Tuning a minibinder against a pyridoxamine 5'-phosphate oxidase family protein

The starting design was a 64-residue minibinder that met its target, a pyridoxamine 5'-phosphate oxidase family protein from Actinomycetota, mainly through two helices and a loop. Nothing was measured in a lab: every structure was predicted, and every effect was judged from those predictions.

Target sequence: MATWRDFENEAPELAAAVKRRFQQHESHVLATLRADGAPRVSGSEVAFHGPDLTFGSMPDARKAHDLQRDGRCAIHAHPAPDGDAKVSGTAVELTDPAAREAAGADPADDSHAFRLDLTDAVLTSVDQEQELLIVELWRPGHGVHVTKRH

Starting binder: DELTPSDKKVVAKIKKIFKKYGLEVIKVSKKDGILKIELDNGDIFEYDKEQDFTKYDIKLFIKR

Backbone model:
């Protein structure tokens, strides 16, 4: 698993493109696991603070309890007609006031703050001149795998 | 209905969010597990943990 900075260092162009997709809209889709393993989808903002991709929730939100029990999650950037971006990994809750502040959260309130430790990132885009669908997959230590389809 | 400790945490956070948009919470009540939060502009925001509201949802409420 890797930080957002590890992603940037290993695949700088892909990381920038994925980040741009997340920055084009305020709300994204977060997938978490319920206690019985069933999926939950929720709205979520994301932020980029220091080396980390971060996100949060209201106090005692159900998605926060999901992540406290089992941190496995994925975040899909707000869907767009010209492509998709998503990241997957494990959410780690930030409870120390200094860590919360460094992540852009209020150090003293009861909201939840998480960083994402990434297992993979995927960007789907369209090259309209060549009529290609381009899929780029990054995994820590494996670089970027690119698939192109007509 | 009386606010639980969890409800009070939620209300405190909601007050901070609305204040960033120049809105003050003037009354909080609870009925059937749903928090009713009255604002100084006359609007009422309802919060239910089952609906999983975000800061962005609050922004949409303000802009409606």
């Amino acid at each position: 698993m890797a930080t957002w900075r590890d992603f940037e260092n290993e695949a700088p162009e892909l990381a920038a493109a994925v980040k741009r997709r997340f920055q084009q809209h305020e709300s994204h889709v977060l997938a978490t696991l319920r206690a019985d393993g069933a999926p939950r989808v929720s709205g979520s903002e994301v932020a980029f603070h220091g080396p980390d991709l971060t996100f949060g929730s209201m106090p005692d939100a159900r998605k926060a309890h999901d992540l406290q029990r089992d941190g496995r999650c994925a975040i899909h950037a707000h869907p767009a007609p010209d492509g998709d971006a998503k990241v997957s990994g494990t959410a780690v809750e930030l409870t120390d006031p200094a860590a919360r502040e460094a992540a852009g959260a209020d150090p003293a309130d009861d909201s939840h703050a998480f960083r994402l430790d990434l297992t993979d990132a995927v960007l789907t885009s369209v090259d309209q001149e060549q009529e290609l669908l381009i899929v780029e997959l990054w995994r820590p230590g494996h670089g970027v795998h690119v698939t192109k389809r007509h | 209905d009386e606010l639980t400790p969890s409800d009070k945490k939620v209300v405190a956070k909601i007050k901070k969010i609305f204040k960033k948009y120049g809105l003050e919470v003037i009354k909080v009540s609870k009925k059937d597990g749903i928090l009713k939060i009255e604002l100084d502009n006359g609007d009422i925001f309802e919060y239910d943990k089952e609906q999983d509201f975000t800061k962005y949802d609050i922004k949409l409420f303000i802009k409606r």

The binder's first helix lay along the target's Met58, Pro59 and Asp60, with binder Lys13 and Lys16 reaching an acidic loop around target Asp106 and Asp109. In the binder's loop, Glu50 formed a salt bridge with target Arg62, while Asp52 and Thr54 met the target strand holding Ser42 and Gly43. From the second helix, binder Tyr56 and Lys59 engaged the region around target Glu26.

1. The first variant changed binder phenylalanine 53 to leucine and threonine 54 to serine, and its predicted affinity was higher. Position 53 only grazed target Met58 either way. Thr54 had rested against target Gly43, whereas Ser54 hydrogen-bonded to target Glu45. That bond may have outweighed the contacts lost with target Ser42 and His25, although neither mutation was tested alone. This variant became the current lead.

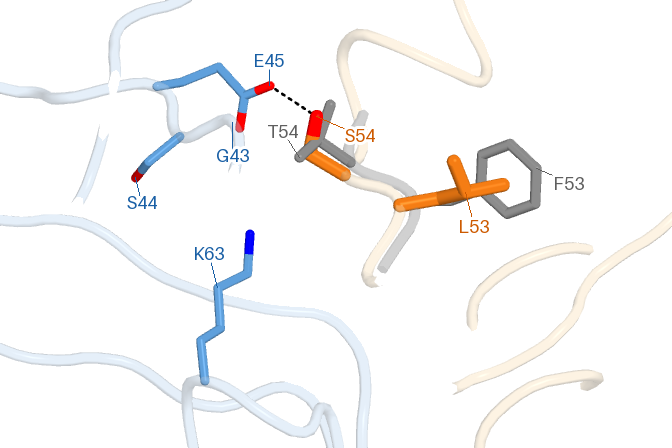
Threonine 54 to serine and phenylalanine 53 to leucine near target Gly43, Ser44, Glu45 and Lys63, with old side chains gray, new ones orange and target residues blue. Throughout, dashed lines are the polar contacts of just the one model drawn; the description keeps to bonds found in a majority of the models.

2. With binder serine 6 to leucine and lysine 55 to arginine, predicted affinity was far lower. Leu6 still touched target Asp60 but had no hydroxyl to hydrogen-bond with it. Arg55 lay against target Met58, where the lysine had only brushed target Glu45. New polar contacts formed with target Asp60 and Arg62, but binder Ser54 lost its bond to Glu45 and binder Tyr47 left Met58, suggesting an unfavorable shift across the interface.

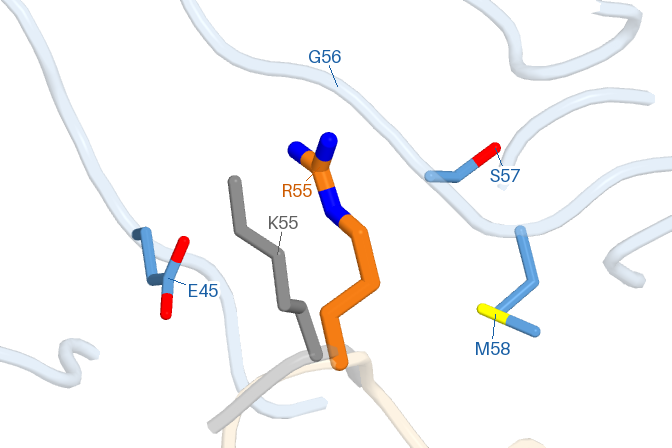
Lysine 55 to arginine, with target Glu45, Gly56, Ser57 and Met58.

3. Changing binder lysine 9 to leucine and lysine 13 to leucine put the design far behind in the prediction, with no reliable placement on the target. Lys9 had lain against target Pro59 and Asp110, and Lys13 had formed a salt bridge with target Asp109. Removing positive charge beside this acidic loop was a plausible cause.

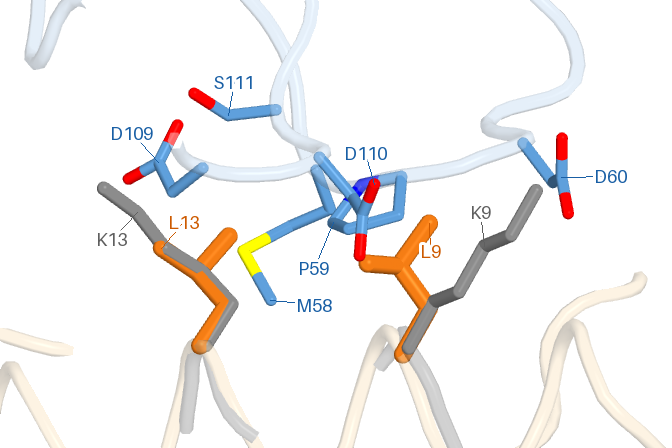
Lysine 13 to leucine and lysine 9 to leucine, laid onto the earlier design's pose beside target Met58, Pro59, Asp60, Asp109, Asp110 and Ser111.

4. Binder isoleucine 14 to leucine and glutamate 50 to histidine came out ahead in the prediction. Leu14 kept the hydrophobic contact with target Met58. His50 gave up the salt bridge to target Arg62, instead leaning on that residue and hydrogen-bonding to its backbone. Binder Asp52 took over the salt bridge, so the arginine still had an acidic partner. Both mutations were carried into the current lead.

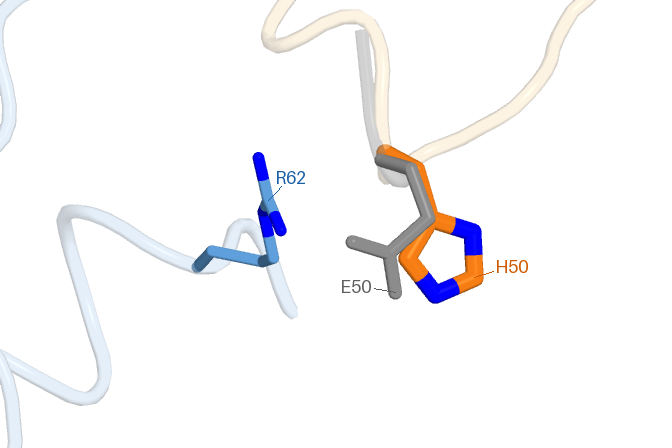
Glutamate 50 to histidine, beside target Arg62.

5. Next came binder histidine 50 to tyrosine and aspartate 52 to tyrosine. Predicted affinity was much lower, and the model could not place the binder with confidence. Both original residues had engaged target Arg62. The tyrosines removed its acidic partner and added bulk to the loop, either of which could have disrupted the fit.

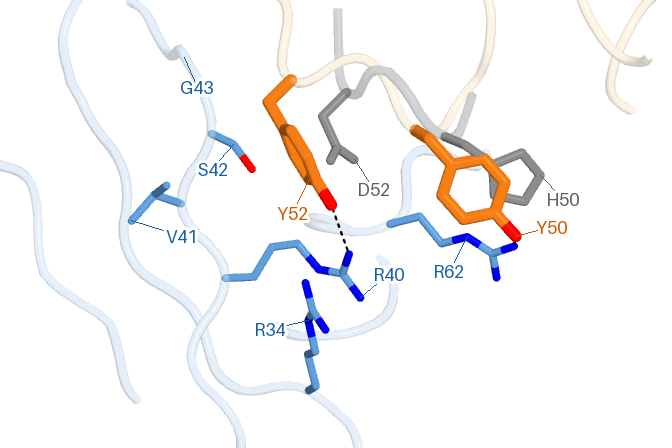
Aspartate 52 to tyrosine and histidine 50 to tyrosine, with target Arg34, Arg40, Val41, Ser42, Gly43 and Arg62.

6. A variant with binder lysine 16 to arginine and tyrosine 56 to glutamate fell well behind in the prediction. Arg16 preserved the salt bridge to target Asp106, though not the contact with target Asp109. Glu56 occupied the tyrosine's site against target Glu26, Ser27 and Glu45 and kept its backbone hydrogen bond. However, it put a negative charge close to both glutamates, making repulsion a likely contributor.

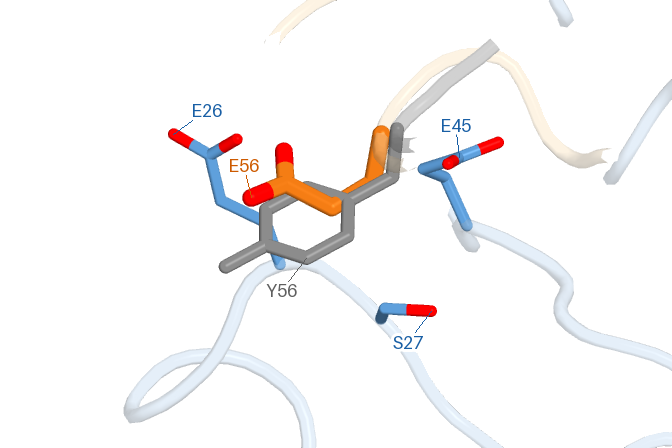
Tyrosine 56 to glutamate, among target Glu26, Ser27 and Glu45.

7. For binder lysine 9 to tyrosine and aspartate 52 to glutamate, predicted affinity was sharply lower and the binding position became uncertain. Tyr9 put a neutral ring where a flexible, positive side chain had met target Pro59 and Asp110. Glu52 kept the charge that had paired with target Arg62 but lengthened its reach. Without a dependable complex, the cost could not be assigned to either.

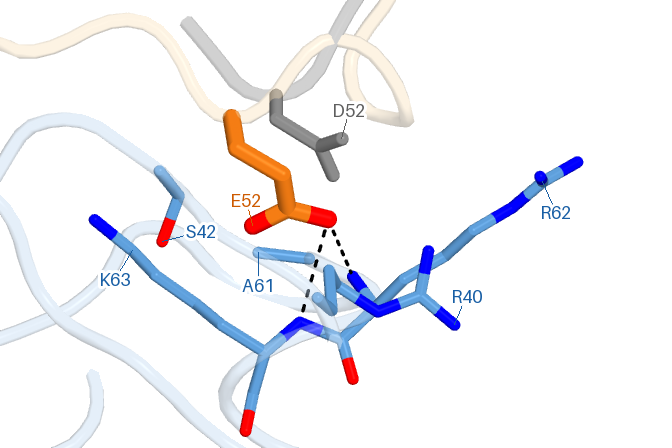
Aspartate 52 to glutamate, with target Arg40, Ser42, Ala61, Arg62 and Lys63.

8. Binder leucine 14 to phenylalanine, paired with isoleucine 58 to leucine, finished far behind in the prediction and gave no trustworthy arrangement of the two chains. Leu14 had packed against target Met58, which binder Ile58 only skimmed. Both replacements were hydrophobic, so shape was the likelier problem, perhaps too little room for the ring.

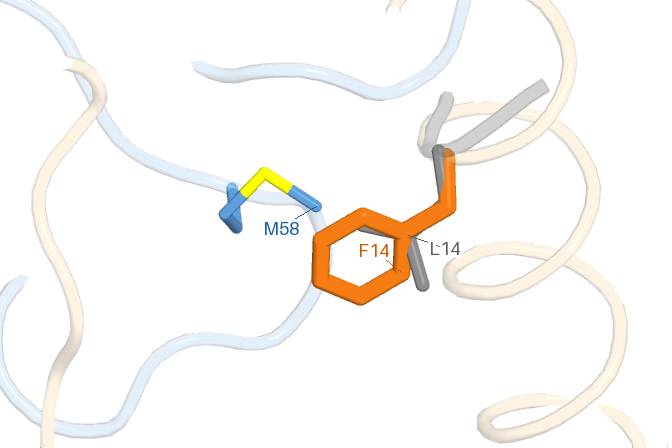
Leucine 14 to phenylalanine, beside target Met58.

9. Predicted affinity was far lower after binder serine 6 to aspartate and valine 10 to aspartate, and no convincing complex emerged. Ser6 had hydrogen-bonded to target Asp60, while Val10 sat at the edge of target Met58 and Pro59. The mutations would have set one carboxylate against another and brought a charge to a nonpolar patch, both generally costly.

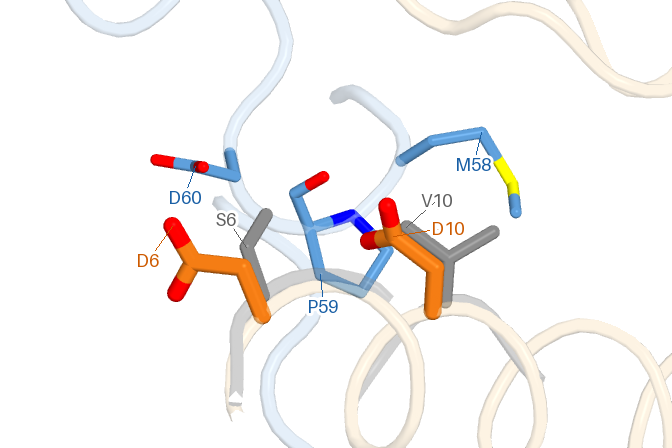
Serine 6 to aspartate and valine 10 to aspartate, laid onto the earlier design's pose near target Met58, Pro59 and Asp60.

10. This variant took binder histidine 50 to glutamate and lysine 55 to phenylalanine, and it came out ahead in the prediction. The restored Glu50 regained the salt bridge with target Arg62, while binder Asp52 switched to that arginine's backbone and touched target Ser42. Lys55 had hardly reached the target, but Phe55 spread across target Glu45, Gly56, Ser57 and Met58, and its backbone hydrogen-bonded to Glu45. Covering that surface probably helped, though the mutations were not separated. The variant became the current lead.

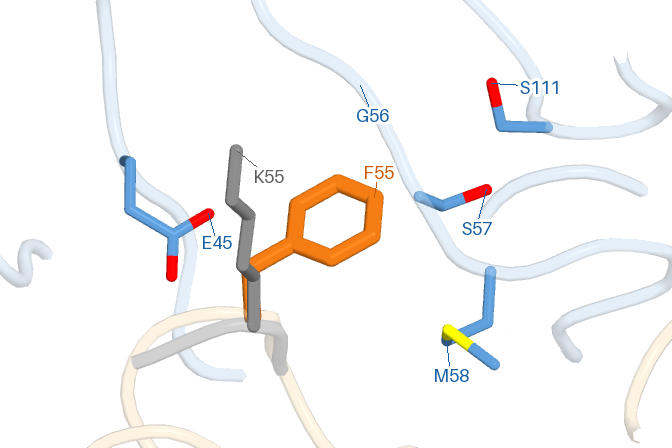
Lysine 55 to phenylalanine, with target Glu45, Gly56, Ser57, Met58 and Ser111.

11. Binder tyrosine 47 to phenylalanine and isoleucine 58 to leucine gave lower predicted affinity. Phe47 stayed against target Met58 despite losing its hydroxyl. Binder Ile58 also packed on that methionine in the current lead, but Leu58 made only glancing contact. Looser packing could explain the decline, although the missing hydroxyl may also have mattered.

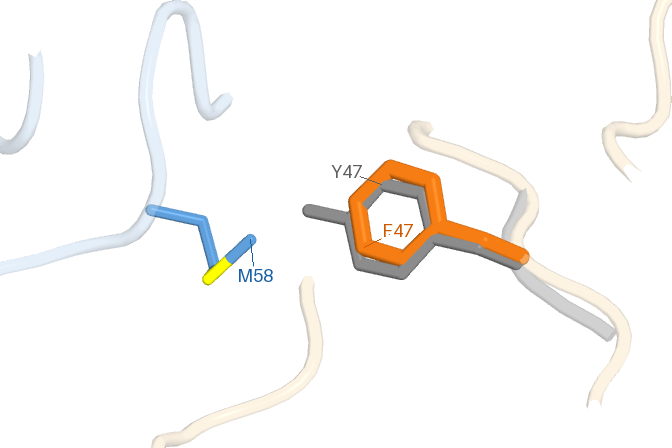
Tyrosine 47 to phenylalanine, beside target Met58.

12. The combination of binder lysine 49 to glutamine and aspartate 52 to glutamate came out behind in the prediction. Gln49 added a hydrogen bond to the backbone of target Asp60, and binder Lys9 gained a salt bridge with the same residue. Glu52 kept the bonds to the backbone of target Arg62 and Lys63 but no longer packed against Lys63 or target Ser42. The shorter aspartate may have fitted more snugly.

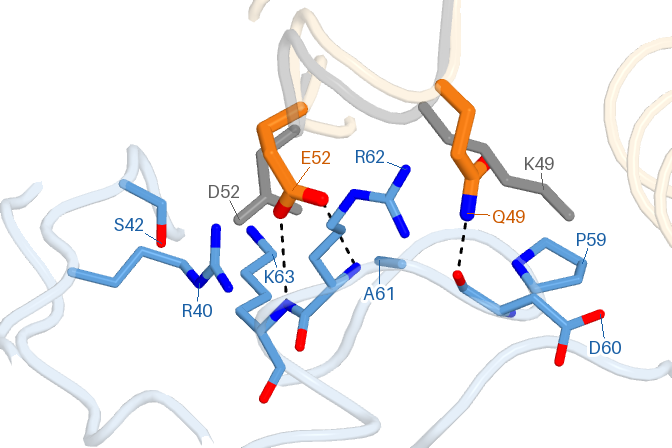
Aspartate 52 to glutamate and lysine 49 to glutamine, with target Arg40, Ser42, Pro59, Asp60, Ala61, Arg62 and Lys63.

13. Two earlier mutations were paired, binder lysine 9 to leucine and tyrosine 56 to glutamate, and predicted affinity was much lower. Leu9 still touched target Pro59 and Asp110, but offered no charge to complement the aspartate. Glu56 again sat close to target Glu26 and Glu45, and binder Lys59 lost its salt bridge to Glu26. Both mutations made the binder more negative beside acidic surfaces, which probably hurt.

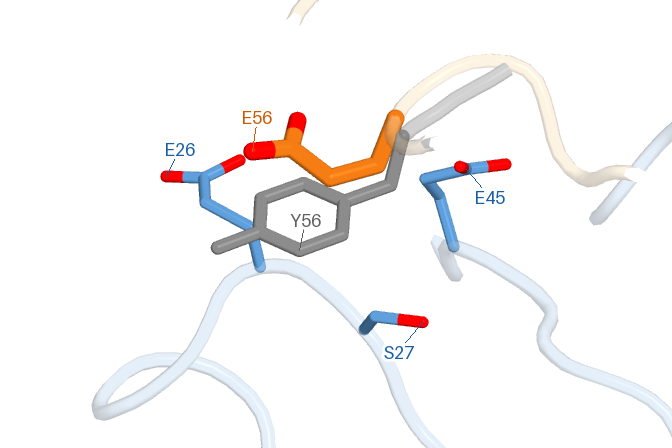
Tyrosine 56 to glutamate, next to target Glu26, Ser27 and Glu45.

14. With binder lysine 16 to arginine and phenylalanine 55 to asparagine, the design landed far behind in the prediction. Arg16 formed salt bridges with both target Asp106 and Asp109. Asn55, however, scarcely reached target Glu45 and Met58, giving up the ring's broad packing and the backbone hydrogen bond. Binder Ile58 also slipped off Met58. Lost packing seemed the likelier cause, but Arg16 had now appeared in two poor variants and could not be cleared.

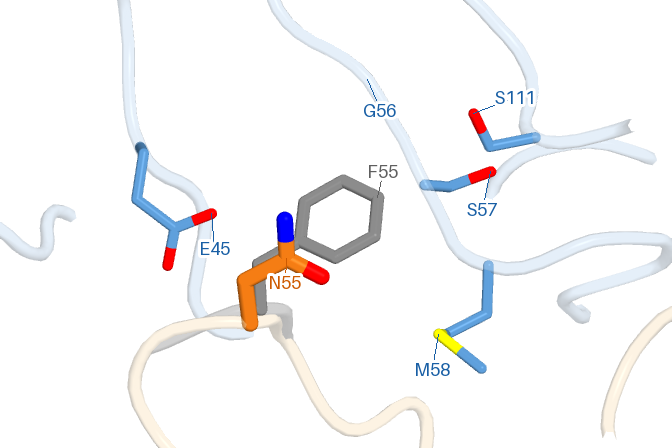
Phenylalanine 55 to asparagine, with target Glu45, Gly56, Ser57, Met58 and Ser111.

15. Binder lysine 9 to glutamine and leucine 53 to alanine led to considerably lower predicted affinity. Contacts at the mutated sites explained little: Gln9 still met target Pro59 and Asp110, and Ala53 remained marginal to target Met58. Elsewhere, binder Val10 settled onto Met58 and Pro59, while binder Lys16 lost its hold on target Asp106 and Asp109. The first helix may have shifted away from the acidic loop.

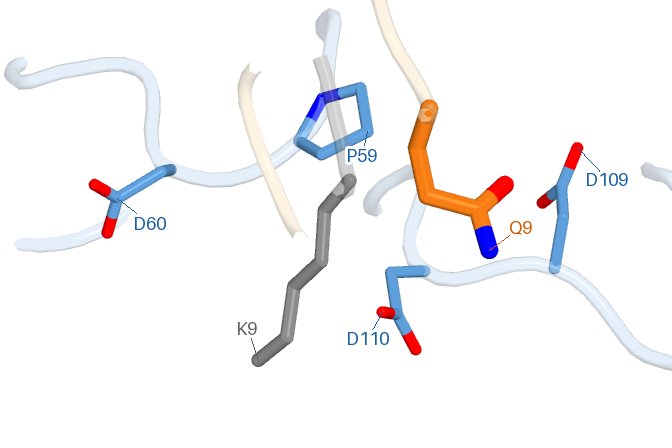
Lysine 9 to glutamine, near target Pro59, Asp60, Asp109 and Asp110.

16. After binder tyrosine 56 to leucine and lysine 59 to histidine, predicted affinity was far lower. Leu56 touched the same target residues as the tyrosine, Glu26, Ser27 and Glu45, and kept the backbone hydrogen bond. His59, shorter than lysine and mostly neutral, made no lasting target contact. Losing the salt bridge to Glu26 was the clearest change, though leucine may also have suited this polar site poorly.

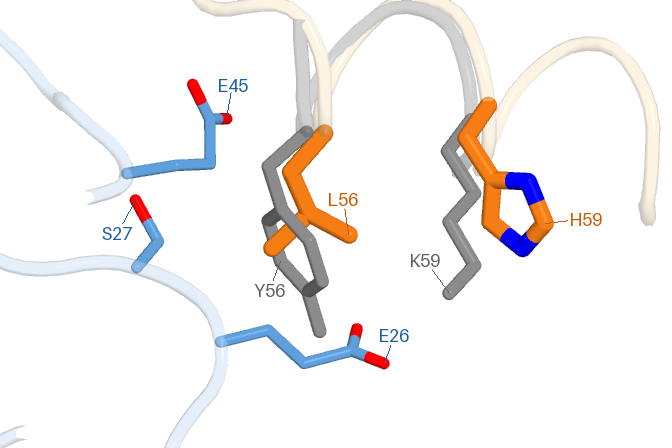
Tyrosine 56 to leucine and lysine 59 to histidine, with target Glu26, Ser27 and Glu45.

17. Binder lysine 13 to histidine and tyrosine 56 to tryptophan came out a long way behind in the prediction. His13 kept the lysine's neighbors, but its salt bridge to target Asp109 became a hydrogen bond. Trp56 retained its backbone bond to target Glu45, yet neither it nor binder Phe55 packed against that residue any longer. Weaker charge pairing and an oversized ring were both plausible causes.

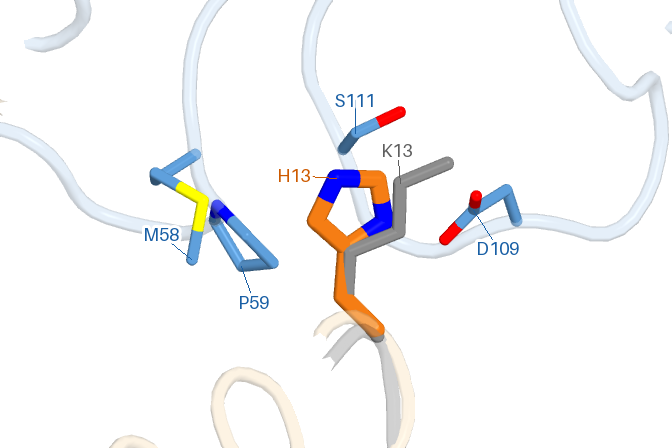
Lysine 13 to histidine, with target Met58, Pro59, Asp109 and Ser111.

The best design was variant 10, with a confidently modelled interface and far higher predicted affinity than the start. It carried isoleucine 14 to leucine, phenylalanine 53 to leucine, threonine 54 to serine and lysine 55 to phenylalanine, with position 50 back at glutamate.

Final binder: DELTPSDKKVVAKLKKIFKKYGLEVIKVSKKDGILKIELDNGDIFEYDKEQDLSFYDIKLFIKR

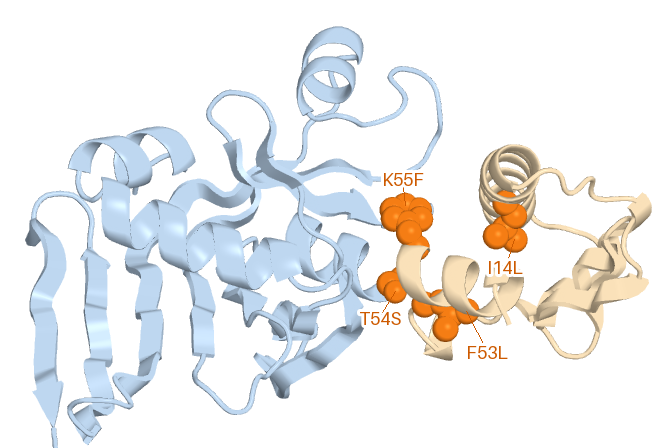
The whole final complex, with the target pale blue, the binder pale orange and side chains that differ from the start as orange spheres.

Because mutations came in pairs, the preferences at single positions remain inferences. The predictions favored a hydrophobic center around target Met58, supplied by binder Leu14, Tyr47, Ile58 and a Phe55 ring that also covered target Gly56 and Ser57. Around that center they favored complementary charges: binder lysines at 9, 13 and 16 facing the target's Asp106 to Asp110 loop, binder Lys59 at target Glu26, and an acidic partner such as binder Glu50 for target Arg62. Small polar side chains suited binder positions 6, 52 and 54, hydrogen-bonding to target Asp60, the Arg62 and Lys63 backbone, and Glu45, respectively. Tyrosine fared best at binder position 56, beside target Glu26 and Glu45.

The predictions argued against acidic residues at binder positions 6, 10 and 56, neutral replacements for the lysines at 9, 13 and 59, bulky rings at 14 or at 50 and 52 together, and a small polar side chain in place of Phe55.